Scientist: The target is a PepSY domain-containing protein from Pseudomonas: MIEVKDAVKVAKAAANDFLGQEMALNDLMLEEVELDPDNNTWAITLGFNVPNPNKLQRIGAALSGEIFSRKYKTFIIDAQTGEFRSMKIREI

The starting antibody Fv, numbered sequentially along each chain, is: VH: EVQLQESGPGLVKPSQSLSLTCTVTGYSITSGGNWNWLRQLPGNKLEWMGYINADGSTKYNPSLKRRISITRDTSKNQFFLQLNSVTTEDTATYYCARGGGDKPLGYDYWGQGTSVTVSS VL: DIQMTQTTSSLSASLGDRVTISCRASQDIHKLLNWYQQKPDGTVKLLIYYASDLESGVPSRFSGSGSGTDYSLTISNLDQDDIATYFCQQALRRPFTFGGGTKLEIK

Backbone model:
Amino acid sequence: MIEVKDAVKVAKAAANDFLGQEMALNDLMLEEVELDPDNNTWAITLGFNVPNPNKLQRIGAALSGEIFSRKYKTFIIDAQTGEFRSMKIREI
Amino acid sequence: EVQLQESGPGLVKPSQSLSLTCTVTGYSITSGGNWNWLRQLPGNKLEWMGYINADGSTKYNPSLKRRISITRDTSKNQFFLQLNSVTTEDTATYYCARGGGDKPLGYDYWGQGTSVTVSS
Amino acid sequence: DIQMTQTTSSLSASLGDRVTISCRASQDIHKLLNWYQQKPDGTVKLLIYYASDLESGVPSRFSGSGSGTDYSLTISNLDQDDIATYFCQQALRRPFTFGGGTKLEIK
Repeated sequence: MIEVKDAVKVAKAAANDFLGQEMALNDLMLEEVELDPDNNTWAITLGFNVPNPNKLQRIGAALSGEIFSRKYKTFIIDAQTGEFRSMKIREI
Repeated sequence: EVQLQESGPGLVKPSQSLSLTCTVTGYSITSGGNWNWLRQLPGNKLEWMGYINADGSTKYNPSLKRRISITRDTSKNQFFLQLNSVTTEDTATYYCARGGGDKPLGYDYWGQGTSVTVSS
Repeated sequence: DIQMTQTTSSLSASLGDRVTISCRASQDIHKLLNWYQQKPDGTVKLLIYYASDLESGVPSRFSGSGSGTDYSLTISNLDQDDIATYFCQQALRRPFTFGGGTKLEIK
């Protein structure tokens, strides 16, 4: 079984590979970790800030501190092999 | 530097609600992290109560879920604890804390703590 | 819920000593273990996260180790400023839970 720190590294690499080419991933941070024992997977939830295009274009409104939106993605990592399996939108 | 400060009444009567405010400076509560309430009960018993995320979503300790509410005022950079129907067993020192920054699994900034006594 | 146990509630040592504080989880927590220092005035600070990673600004004489269910905090070259209560905390599963604390005194 891989260590959770290694799963987090895989998830961050996957975030950059699948999301970072289309958007800037500002303040990429580990937000949540879960082990799914039935499927032997790590669920790694990363949070990051993306520019809010409407608020960047309206700087006066964005001065309230809302020039970025916080997004969350959950990365499913095989706990045995360390392979990235899937990326999901985090459900609230 | 990120700073958190608890405020609120130090004495609450049984069956009433406990309301506390955490004021955050040096970091916007909408920019990241999870914004936690914790308490230290008698006998060094630290208990995680719940948090509100940067997007406003909440998670609560199941032991408190029917009594706890965590909300925020983003314009004042504050988040709030409400604990309903308190008993003397809710007497504790209450802390607010940031989960993470770049270490979201640990509480890297804490308030000073505020003592709350539940008594007639 | 994951139970965290610190069997030593109080520890007395001399300046310059090396002390080790133990923490046990009721199940494997996969090194998702944090250590906190609570000073006598009630202020709390993070020392160690991920079982062994030192938080910024914490002296290198603090170190953490362990895996599975068994973890420890080691303080080398004990200093007067280290008088505090030390808590472990698991970060694997909500509700996040703490050990009962180990109070360190300098004799």

Colleague: All structures and outcomes here come from computation, not from measurement.

Scientist: What happens with heavy G33V/L105F and light K31N/Y50R?

Colleague: That variant is predicted to be very damaging. In the template, our running best, heavy Leu105 rests against target Leu30 and Val33, light Lys31 pairs with target Glu3, and light Tyr50 meets target Lys5. Removing a salt bridge and placing arginine near lysine could both hurt, but the variant has no reliable structure to check.

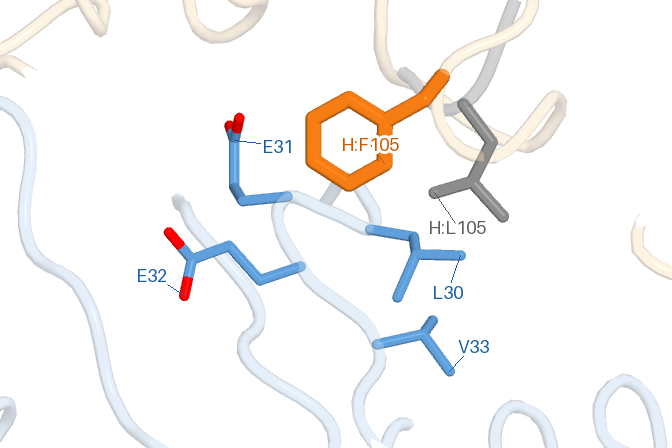
Heavy L105F is shown near target Leu30, Glu31, Glu32 and Val33, with the old side chain gray, the new orange and the target blue. In every panel, a dashed line is a polar contact in that particular model; some don't hold up in repeat predictions, and the text doesn't count them.

Scientist: And heavy D55L/G101E with light H30N/D53T?

Colleague: Strongly harmful, by prediction, again without a trustworthy placement. Heavy Asp55 and light Asp53 had formed salt bridges with target Arg90 and Lys5, while light His30 lay against target Met1, Leu35 and Trp42. No single edit can be blamed.

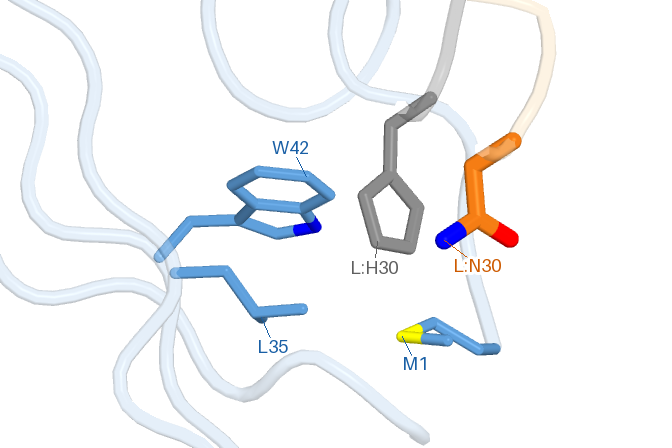
Light H30N is shown with target Met1, Leu35 and Trp42.

Scientist: What about heavy A54G/D55N?

Colleague: The pair is predicted to be advantageous and becomes the template. Heavy Ala54 touched target Arg70; the glycine instead makes a backbone hydrogen bond to target Tyr72. Heavy Asn55 keeps its Tyr72 contact but loses the Arg90 salt bridge, and heavy Asn53 now reaches Tyr72 too. A closer fit of CDR-H2 around that ring may outweigh the bridge and other lost contacts.

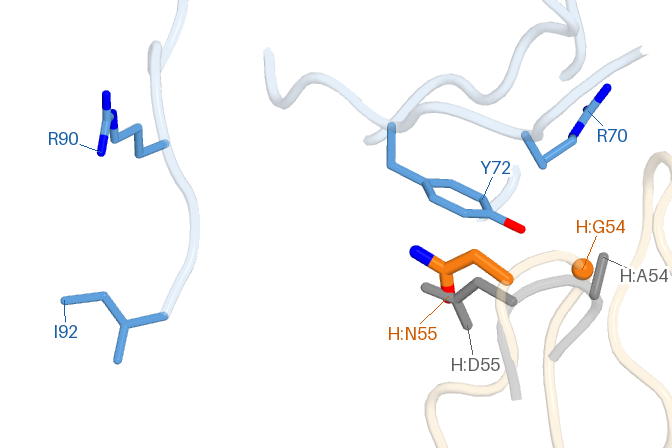
Heavy A54G/D55N is shown with target Arg70, Tyr72, Arg90 and Ile92.

Scientist: Light A91V?

Colleague: It is predicted to be harmless, though the template stays. Neither side chain makes lasting contact with the target from this CDR-L3 position.

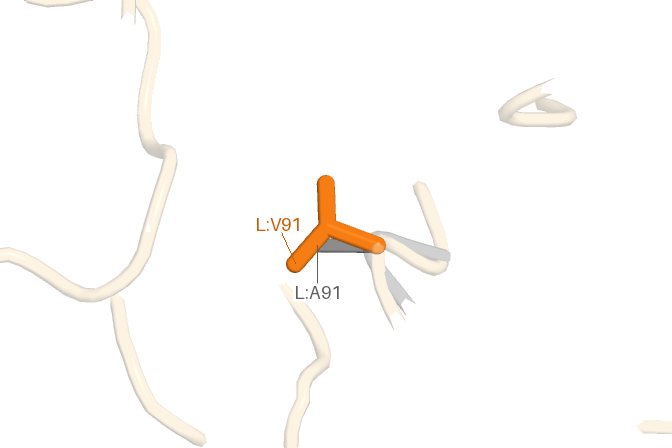
Light A91V is shown, with no target residue near enough to draw.

Scientist: How does heavy N55K fare?

Colleague: The lysine is predicted to be tolerated, without displacing the template. Like asparagine, it leans on target Tyr72, so that contact seems to accept different side chains.

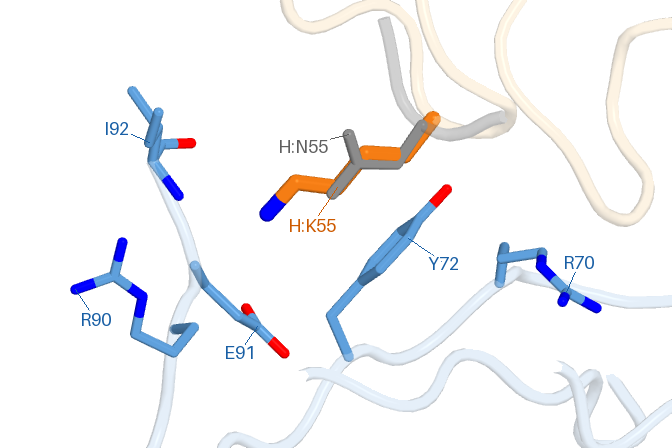
Heavy N55K is shown with target Arg70, Tyr72, Arg90, Glu91 and Ile92.

Scientist: And heavy G33N/N55D/G101Q with light H30Y?

Colleague: Together they are predicted to be harmful. Heavy Asp55 restores the bridge to target Arg90, heavy Gln101 trades a backbone bond with target Leu30 for contacts with Met29 and Glu31, and light Tyr30 keeps histidine's partners. However, heavy Asn53 leaves target Tyr72 and light Arg94 loses its bridge to target Glu32. Those losses may matter, but their cause is unclear.

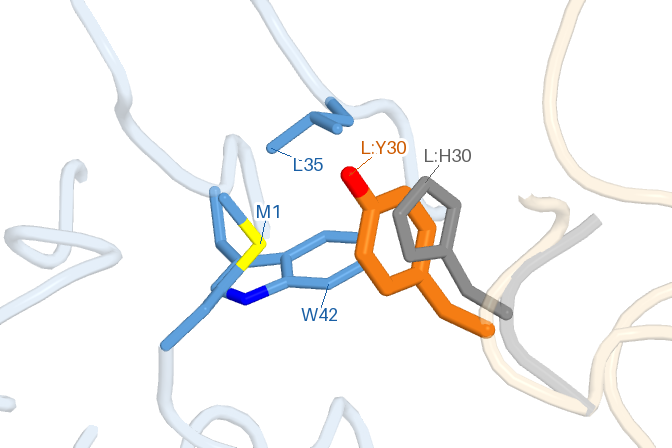
Light H30Y is shown with target Met1, Leu35 and Trp42.

Scientist: What does light L32Q do?

Colleague: It is predicted to be damaging. This CDR-L1 leucine touches target Val4 in a helix and Val33 in a strand; glutamine retains only Val4. A polar amide probably suits that greasy patch poorly.

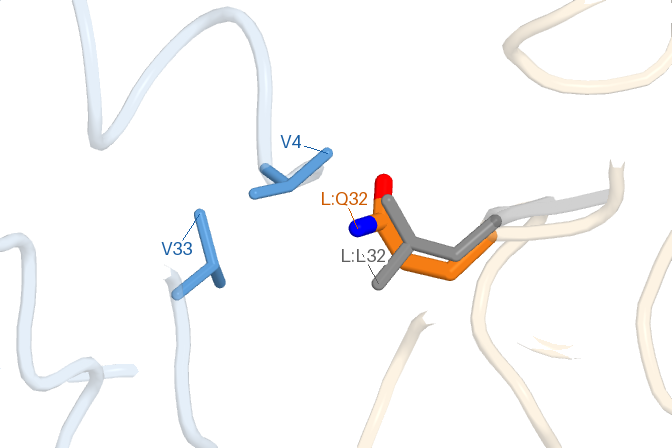
Light L32Q is shown with target Val4 and Val33.

Scientist: Heavy N34Q/G54F?

Colleague: The prediction is severely harmful, with no dependable docking arrangement. Heavy Asn34 had hydrogen-bonded to the backbone of target Glu31, and heavy Gly54 used its own backbone to bond to target Tyr72. A longer amide or a bulky ring could disturb those close approaches.

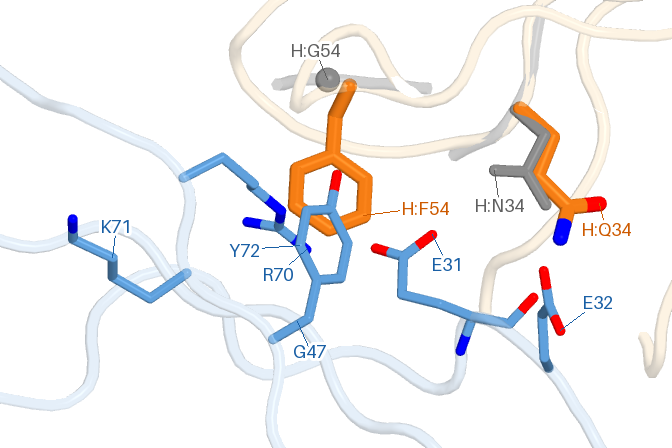
Heavy N34Q/G54F is laid onto the earlier design's pose, with target Glu31, Glu32, Gly47, Arg70, Lys71 and Tyr72.

Scientist: What about heavy G101A?

Colleague: It is predicted to be tolerated, and the template stands. The CDR-H3 glycine's backbone bond with target Leu30 gives way to glancing contact. Heavy Asp102 and Pro104 settle against target Met29 and Leu30 respectively, perhaps compensating.

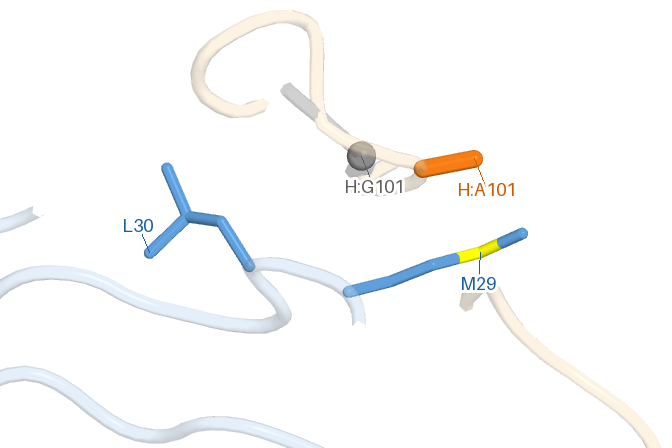
Heavy G101A is shown with target Met29 and Leu30.

Scientist: And heavy D102A with light L32E?

Colleague: This variant is predicted to be highly damaging. Heavy Ala102 loses aspartate's salt bridge with target Lys12 and its bond to the Leu30 backbone. Light Glu32 drops target Val33, as glutamine did, and brings charge to a nonpolar patch. Both plausibly contribute.

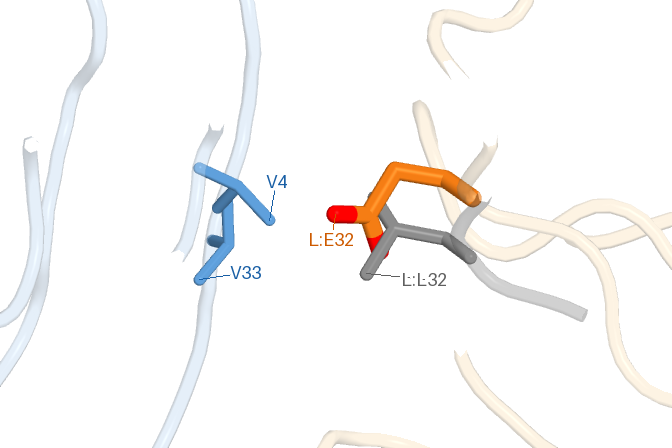
Light L32E is shown with target Val4 and Val33.

Scientist: How about heavy G32D/K59Y with light K31N/Y50N?

Colleague: They are predicted to be very harmful, leaving the complex unresolved. Heavy Gly32 had a backbone bond to target Asp27, where another acid might be repelled. Light Lys31 and Tyr50 had both engaged target Glu3, with Tyr50 also covering Val4 and Lys5. Any of these changes could be responsible.

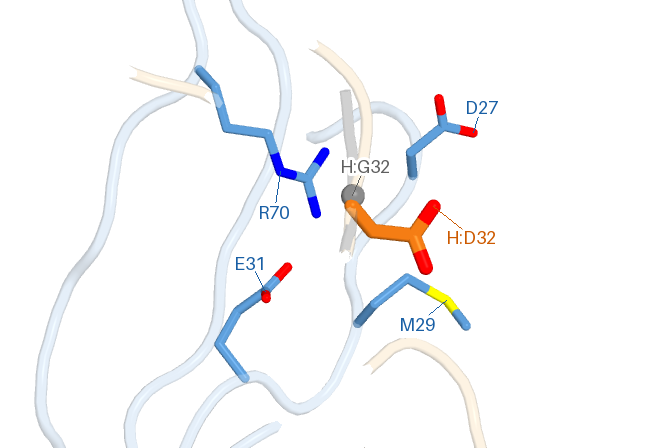
Heavy G32D is shown with target Asp27, Met29, Glu31 and Arg70.

Scientist: Heavy K59L/L105I with light H30G/R94D?

Colleague: Again the set is predicted to be severely damaging, with no credible bound structure. Glycine removes the light His30 ring from target Met1, Leu35 and Trp42. Light R94D puts an acid where arginine paired with target Glu32, which heavy Leu105 also touched. Lost packing and repulsion are plausible causes.

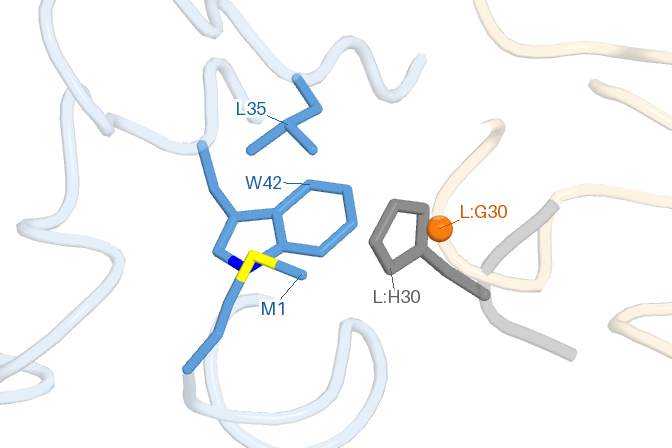
Light H30G is shown with target Met1, Leu35 and Trp42.

Scientist: What happens with light L32V?

Colleague: Valine is predicted to be helpful, giving a new template. It keeps target Val4 and Val33 and adds Trp42. Light Leu92 and Phe96 gain contacts with target Glu34 and Glu32, although light Tyr50 loses its hydrogen bond to target Glu3. The shorter nonpolar side chain may let the light chain sit closer.

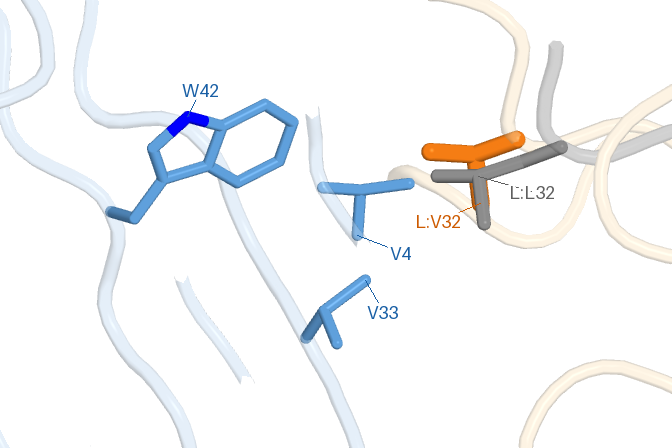
Light L32V is shown with target Val4, Val33 and Trp42.

Scientist: And heavy G32S/G101H?

Colleague: These are predicted to be harmless but are not carried forward. Heavy Ser32 rests on target Met29, which glycine only grazed, while heavy His101 gives up the backbone bond with target Leu30. As with alanine there, that bond looks dispensable.

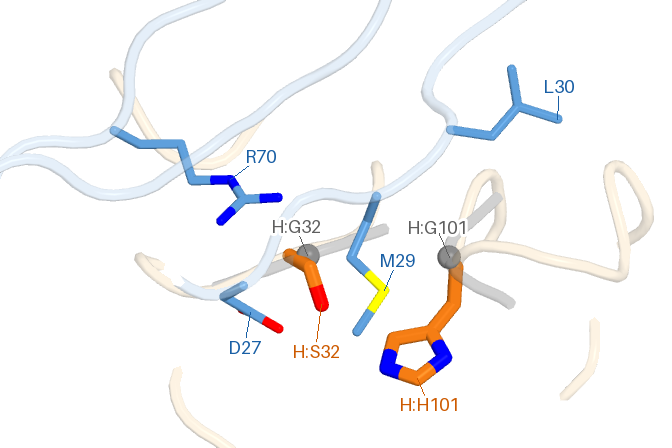
Heavy G32S/G101H is shown with target Asp27, Met29, Leu30 and Arg70.

Scientist: What about heavy G33K/Y51R with light A91V/F96Y?

Colleague: The combination is predicted to be advantageous and becomes the template. Heavy Arg51 replaces tyrosine's hydrogen bonds to target Glu31 and Glu32 with salt bridges, and heavy Lys33 gains contact with target Met29. Light Val91 and Tyr96 only brush the target. Positive charge should suit those glutamates, but no variant isolates the arginine.

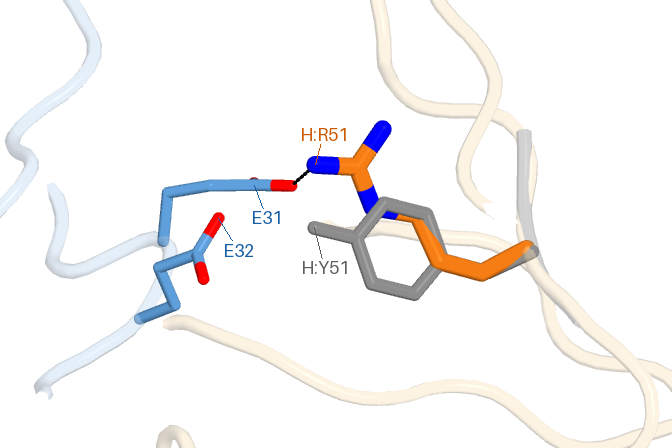
Heavy Y51R is shown with target Glu31 and Glu32.

Scientist: Which design is best overall?

Colleague: This last one, predicted to be far better than the start. It carries heavy G33K/Y51R/A54G/D55N and light L32V/A91V/F96Y: VH: EVQLQESGPGLVKPSQSLSLTCTVTGYSITSGKNWNWLRQLPGNKLEWMGRINGNGSTKYNPSLKRRISITRDTSKNQFFLQLNSVTTEDTATYYCARGGGDKPLGYDYWGQGTSVTVSS VL: DIQMTQTTSSLSASLGDRVTISCRASQDIHKVLNWYQQKPDGTVKLLIYYASDLESGVPSRFSGSGSGTDYSLTISNLDQDDIATYFCQQVLRRPYTFGGGTKLEIK

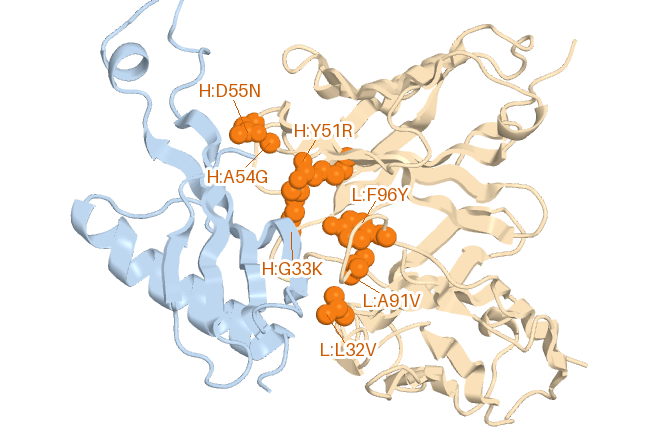
The whole final complex is shown with the target pale blue, the binder pale orange and side chains differing from the start as orange spheres.

Scientist: So what does this target want?

Colleague: The predictions favor a compact nonpolar residue at light 32, against target Val4, Val33 and Trp42, flanked by light His30 and Leu92. They favor heavy Gly54 and Asn55 around target Tyr72, with lysine tolerated at 55. The best model also matches charges: heavy Arg51 and light Arg94 face the target's Glu31 and Glu32 pair, heavy Asp102 meets Lys12, and light Lys31 and Asp53 meet Glu3 and Lys5.

They argue against polar side chains at light 32. Bulk at heavy 54, losing the ring at light 30, and removing or reversing those charges also look risky, though that evidence comes only from combined edits.